The target was an EF-hand domain-containing protein from Endopterygota, possibly a single domain of it, with the sequence: MAYSWDNRVSFIVRFLYDIDNNGVLEQHDFECMALKMTLIEGKGDFNCNRYQENLHIMLSLWEEIAELADFNKDGVVTVEEFKAAVQKSCLGRTYRDFPQSMKMFIDSHFKLVDINDDGVIAADEFRYNCVTRIPVDSIDVLNESYQNLLTDDDRKRGGLTLSRYQELYAQFLGNPDENCAAVHLFGPLHEMC

The starting design was an 80-residue minibinder with the sequence: GEDEDEEQNEVIISFLFSLLAKYSKDEEQKELFRDYAKNKSIDIDEAIELAIEFLQENFIDSEDQDFFIFKRLIKILINR

The predicted pose of the binder on its target:
Amino acid sequence: MAYSWDNRVSFIVRFLYDIDNNGVLEQHDFECMALKMTLIEGKGDFNCNRYQENLHIMLSLWEEIAELADFNKDGVVTVEEFKAAVQKSCLGRTYRDFPQSMKMFIDSHFKLVDINDDGVIAADEFRYNCVTRIPVDSIDVLNESYQNLLTDDDRKRGGLTLSRYQELYAQFLGNPDENCAAVHLFGPLHEMC
Amino acid sequence: GEDEDEEQNEVIISFLFSLLAKYSKDEEQKELFRDYAKNKSIDIDEAIELAIEFLQENFIDSEDQDFFIFKRLIKILINR
């Protein structure tokens, strides 16, 4: 099931964290992610101070994941170990109860998606973020995913605020219901192998 | 300073080789690139040449965020 909790967590590993696509997570992946975030927010320019701040966020996240999931202490976290850690930390919880490093990452990620920095993820920002990271069969499917995320208040406002993004991200990782709105947070999913 | 510039270049090269490994179709080459990303040092000009040669010979979707990152990493190293 493409939107099952299991598949959603596998998607996070594949498309957000596993930079070299070797099927496992290690500190190196999070260091590279910090640089990636820095280059995206700088529109291709490297800012050393921003890199150091992003590195702190990503290494804090890695330390928490590794503490929970790196059972044999070899510095490598498998997909199954990561799923177990997410289950323990996120399943059934709201954003408020997430680990602090996860909250910091979620907030930083919102700022990357909010390209024009107006505090709201509009449809065009959502589409851009999705097509640049995942294969998408059609723009109509992507537009449908975005509309499925929104409440009536979101539609009146013109998109997702930080607080709405926090709620949806927390549900993406923590709500076992594959029919909840949050399953569409990263666009259409496909089954991970 | 110079220590920060050297550390910056090391991080950039590390990320560059992680992406090369991701898109390599040859398992022996993937492991070589992973090794450069994590364990080995390489001359910056040699790293640039390998990356450019890889892009000329391998397809990465031009709309993919990784392709954008790839080009920016190379550009930063060229302009160092």

The site combined a hydrophobic, largely helical surface of the target (C32, L35, L39, I40 and Y51, with F46 on an adjoining loop) with a polar edge formed by D20, N21, N22, E26 and H28. Binder helix 1 lay across the hydrophobic surface, helix 2 faced the polar edge, and helix 4 ran past target K36, G44, D45 and T132. Nothing was measured in the laboratory: all structures were predicted, and each effect was judged from the computed interface.

The first trial, V11I, left the modelled interaction essentially unchanged. Binder V11, on helix 1, had rested against target L35 and Y51, whereas the isoleucine touched only Y51. The extra methyl group brought no apparent benefit, and the starting design remained the best design so far.

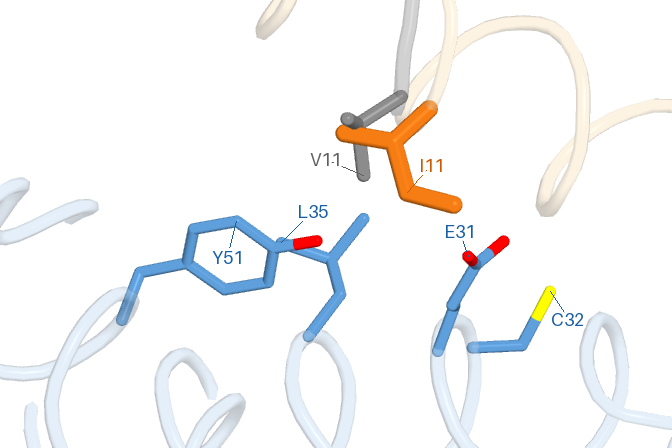
V11I beside target E31, C32, L35 and Y51, with the old side chain in gray, the new one in orange and the target's residues in blue. These views use one predicted model apiece and draw its polar contacts as dashes; only those that persist from model to model count as bonds in the text.

With I12V/F15E in trial 2, the modelled interface deteriorated sharply, and the binder could no longer be placed with confidence. Binder I12 had only grazed target L35, but F15 had been nestled among I19, C32, L35 and K36. Putting a carboxylate into this mostly nonpolar pocket was the likelier cause, since a charge is costly to strip of water, although the two edits were not separated. Both were discarded.

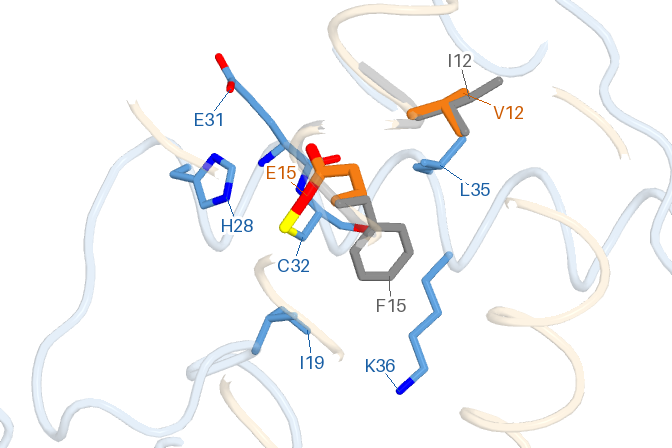
I12V/F15E near target I19, H28, E31, C32, L35 and K36.

Trial 3 introduced R34T on helix 2, and the modelled interaction became weaker. The arginine had formed a salt bridge with target D20, donated a hydrogen bond to the backbone of N21 and leaned on N22. Threonine, short and uncharged, made no lasting contact, which suggested that it could not reach the loop. R34 was retained.

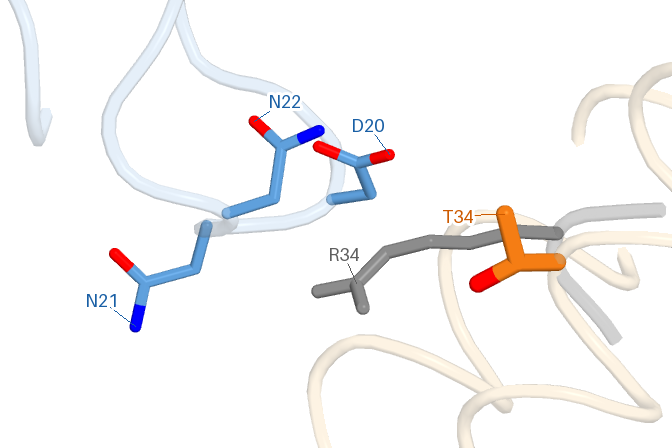
R34T opposite target D20, N21 and N22.

F15L/I69V, in trial 4, gave a design expected to be a stronger binder. Leucine at position 15 kept the contacts with target C32, L35 and K36 and gave up I19. On helix 4, I69 had lain against target K36 and L39, while the valine met I40 instead. Elsewhere, binder S18 settled against I19 and D20 and R34 against D20, but K38 lost a salt bridge with D20 and Q65 let go of K36. The smaller side chains may have let the helices seat more comfortably, though this trial could not divide the credit. The pair was carried forward in the new best design so far.

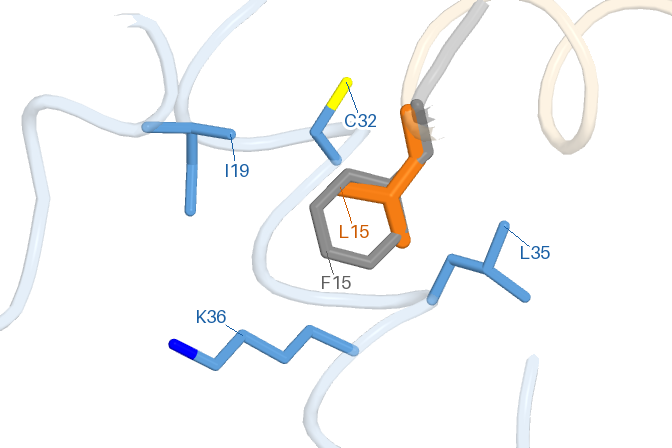
F15L among target I19, C32, L35 and K36.

In trial 5, R34E/F68Q made the modelled interaction far weaker, leaving no reliable placement of the binder. R34 had been bound to the carboxylate of target D20 and the backbone of D20 and N21, where glutamate would offer a like charge and no hydrogen bond donor. On helix 4, F68 had covered target K43 and G44, a role less suited to a polar glutamine. Either edit might have done the damage, and neither was kept.

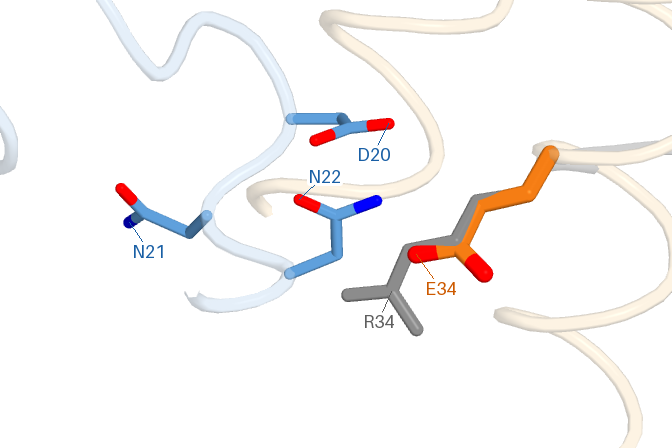
R34E beside target D20, N21 and N22.

Trial 6 restored the original phenylalanine with L15F, and the modelled interface deteriorated. The ring regained target I19 while still touching C32, L35 and K36, but the contacts of binder V11 with L35, S18 with I19 and V69 with I40 disappeared. Its bulk seemed to hold the neighbouring residues off the target. Because V69 was present in both designs, this comparison showed that leucine itself was favored in that background, and L15 stayed.

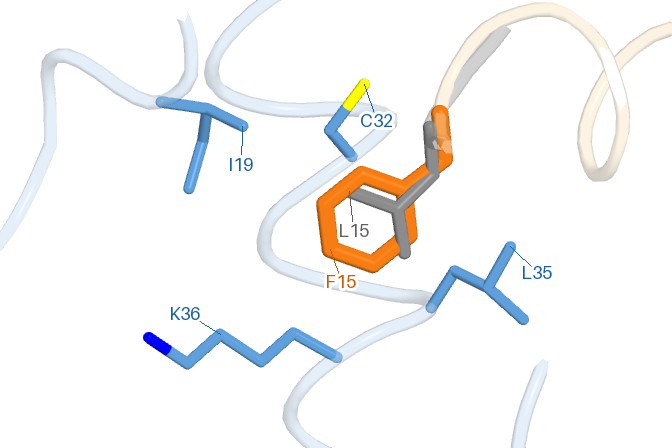
L15F among target I19, C32, L35 and K36.

The modelled interface improved in trial 7, with the single edit I12F. Where the isoleucine on helix 1 had hardly reached target L35, phenylalanine rested on both L35 and F46, and the only contact lost was between binder S18 and target I19. The ring apparently covered hydrophobic surface that had been left unused. This variant became the best design so far.

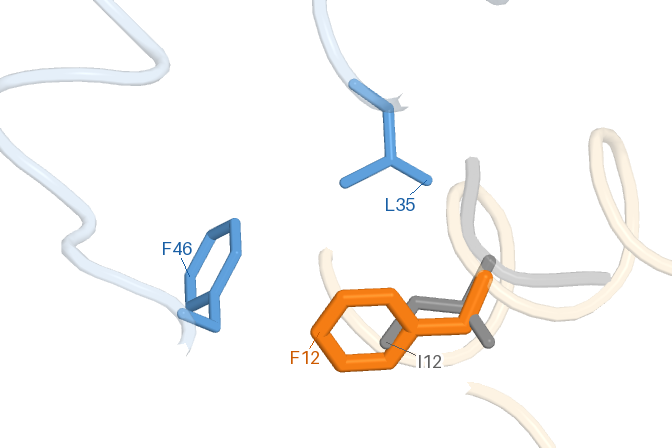
I12F with target L35 and F46.

Trial 8 brought D64E/D66S to helix 4, and the result was expected to be a much weaker binder, with no dependable model of the complex. Binder D64 had only brushed target T132, whereas D66 had formed a salt bridge with K36. Removing that charge pair was a plausible cause, but harm from the longer acid at position 64 could not be excluded. Both aspartates were retained.

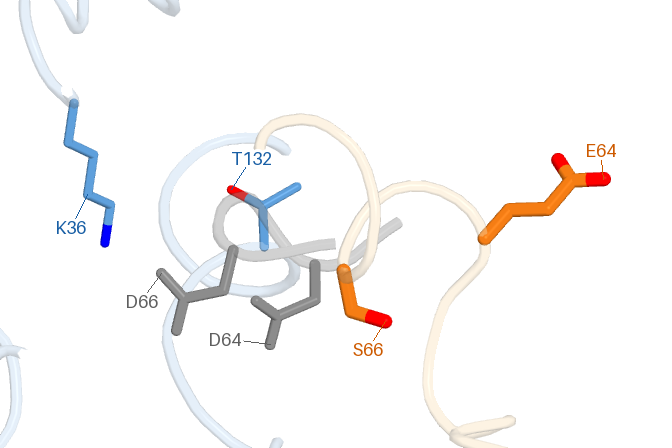
D64E/D66S near target K36 and T132, with the variant laid onto the earlier design's pose.

F12I/R34Q weakened the modelled interaction in trial 9. Isoleucine touched target L35 but not F46. Glutamine still lay against D20 and N22 and bonded to the D20 backbone, but lacked the arginine's salt bridge and its bond to N21. Binder S18 also lost its hydrogen bond with H28 and K22 its contact with D20, despite new contacts from V11, S18 and K38. Since F12I undid the gain of trial 7, the cost of R34Q alone remained unknown. The pair was dropped.

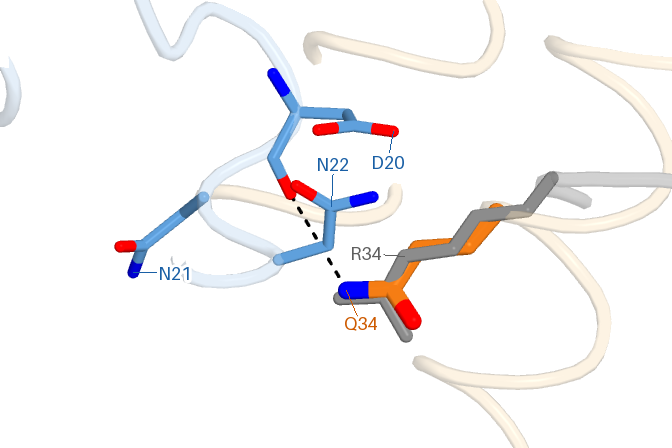
R34Q opposite target D20, N21 and N22.

Trial 10 tested F12L alone, which was expected to give a weaker binder. Like isoleucine, leucine reached target L35 and missed F46. Hydrophobicity therefore seemed insufficient at position 12, where the advantage probably came from a ring large enough to span both residues. F12 was kept.

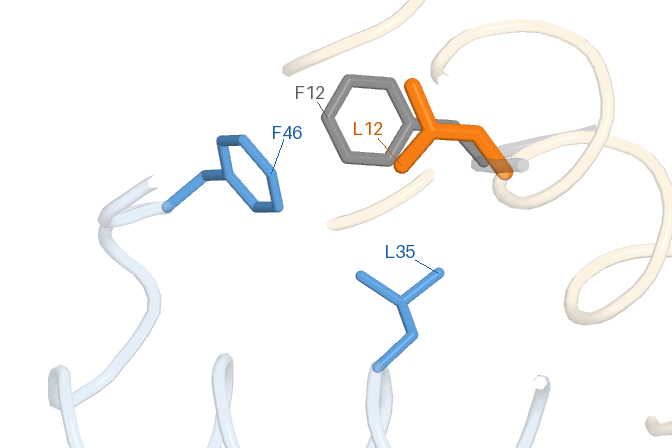
F12L with target L35 and F46.

A large deterioration of the modelled interface followed K38T/F68M in trial 11. In the best design so far, K38 on helix 2 had formed salt bridges with both target D20 and E26 and rested on H28, and threonine preserved only the H28 contact. Methionine at position 68 met I40 in place of the phenylalanine's K43 and G44. The lost charge pairing and the lost aromatic cover could each have contributed, and both edits were set aside.

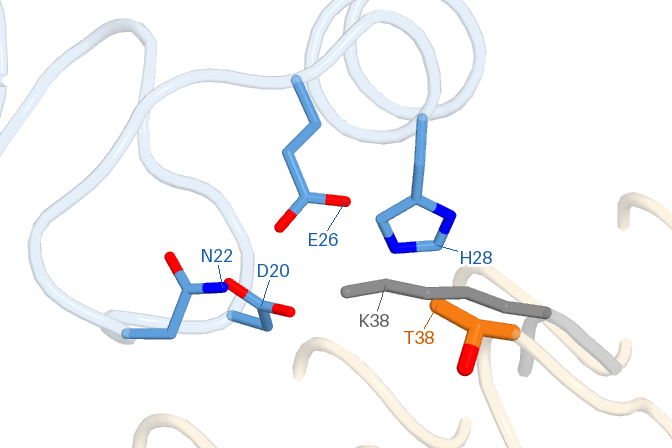
K38T beside target D20, N22, E26 and H28.

In trial 12, L15S made the modelled interaction much weaker. Serine still touched target C32 and L35 but lost K36, and the binder shifted on the target. Binder Q8 left F46 and V11 left L35 and Y51, while new contacts formed between V11 and E31, S18 and H28, and L19 and I19. A small polar residue apparently could not hold helix 1 in place. Taken with the earlier variants, this pointed to a pocket suited to a medium-sized hydrophobic side chain, and L15 was retained.

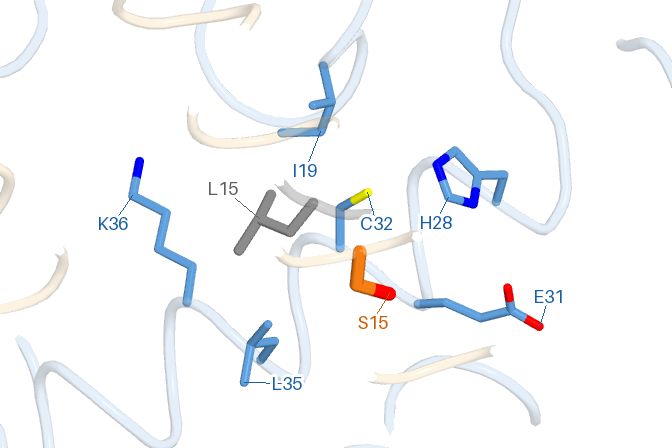
L15S among target I19, H28, E31, C32, L35 and K36.

With K22R/E63N in trial 13, the modelled interaction grew stronger. Binder K22, on helix 1, had simply lain against target D20 and N21. Arginine kept those contacts, added I19 and donated hydrogen bonds to the backbone of R14, D18 and I19, as a guanidinium group can when several carbonyls converge. At binder loop position 63, glutamate had skimmed T132, and asparagine only skimmed V131, T132 and R133. The contacts favored the arginine as the explanation, but neither edit was tested alone. Both were carried into the new best design so far.

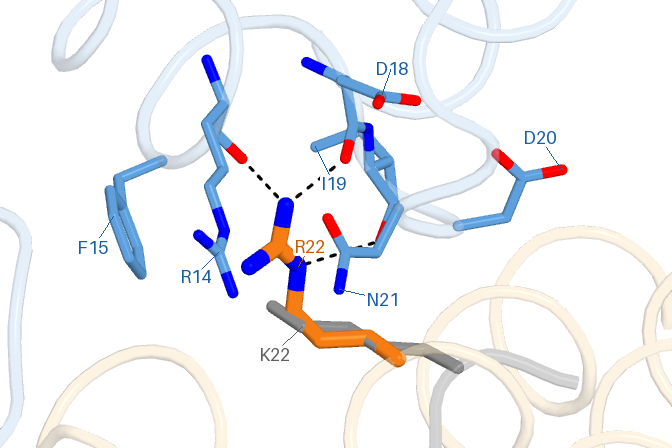
K22R near target R14, F15, D18, I19, D20 and N21.

Trial 14 placed Q65E on helix 4, and the modelled interface deteriorated. The glutamine had by then come to rest on target I40 and Y128, with a hydrogen bond to the Y128 backbone. Glutamate kept I40 but exchanged Y128 for salt bridges with K36 and R133 and a backbone hydrogen bond with T132, while binder N63 and D64 formed bonds to R133 and T132, respectively. These added contacts did not explain the outcome. Possibly they failed to repay the loss of Y128 and the partial burial of a charge. Q65 was kept.

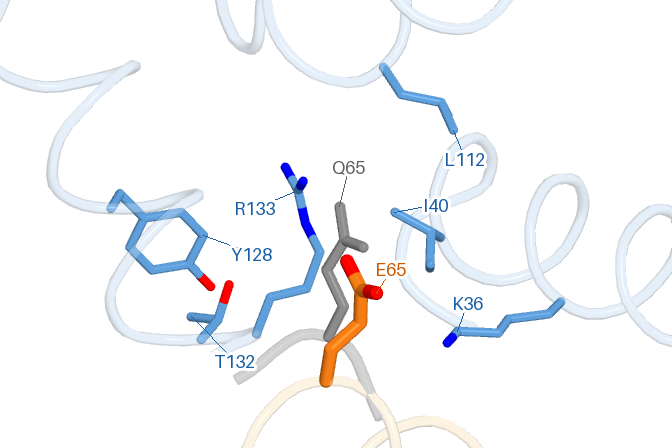
Q65E among target K36, I40, L112, Y128, T132 and R133.

V11M/Q65E, in trial 15, was expected to yield a weaker binder. Methionine retained the valine's contacts with target L35 and Y51 and extended to F46. Glutamate again left Y128 for K36 and T132, this time without bridging to R133, and binder R22 lost its packing against I19. Because Q65E had been unfavorable alone, the trial showed only that methionine did not make up for it. Neither edit was adopted.

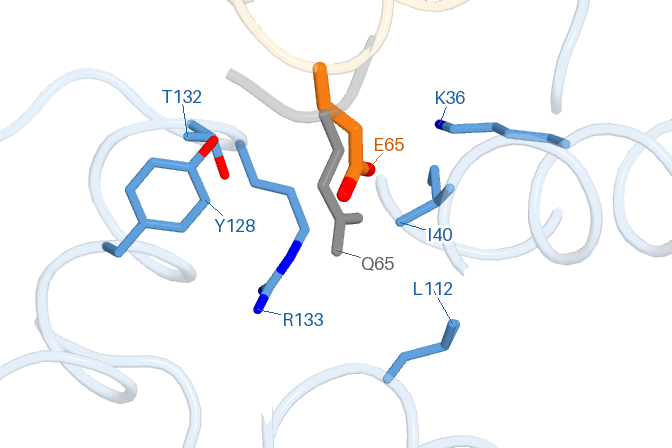
Q65E, from the V11M/Q65E variant, among target K36, I40, L112, Y128, T132 and R133.

The best design overall was that of trial 13, carrying I12F/F15L/K22R/E63N/I69V. Its interface was predicted with confidence, and it was expected to be a far stronger binder than the starting design. Its sequence was: GEDEDEEQNEVFISLLFSLLARYSKDEEQKELFRDYAKNKSIDIDEAIELAIEFLQENFIDSNDQDFFVFKRLIKILINR

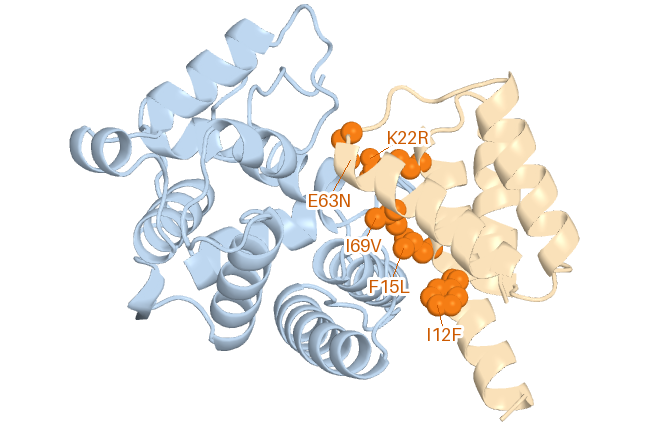
The final complex, with the target in pale blue, the binder in pale orange and the side chains that differ from the start as orange spheres.

The predictions favored a binder whose helix 1 fitted the hydrophobic surface closely, with an aromatic ring at position 12 spanning target L35 and F46, and leucine at 15 against C32, L35 and K36. Valine sufficed at 11. Toward the target's acidic loop they favored long, basic side chains: arginine at 34 and, on the evidence of paired edits, arginine at 22 and lysine at 38. On helix 4 they favored neutral glutamine at 65 against I40 and Y128, while D66 paired with K36, F68 over K43 and G44, and V69 against I40 had support only from combined edits. The choices to avoid in these models were polar or aromatic residues at 15, smaller aliphatic residues at 12, a short or acidic residue at 34, and glutamate at 65, even where it added salt bridges.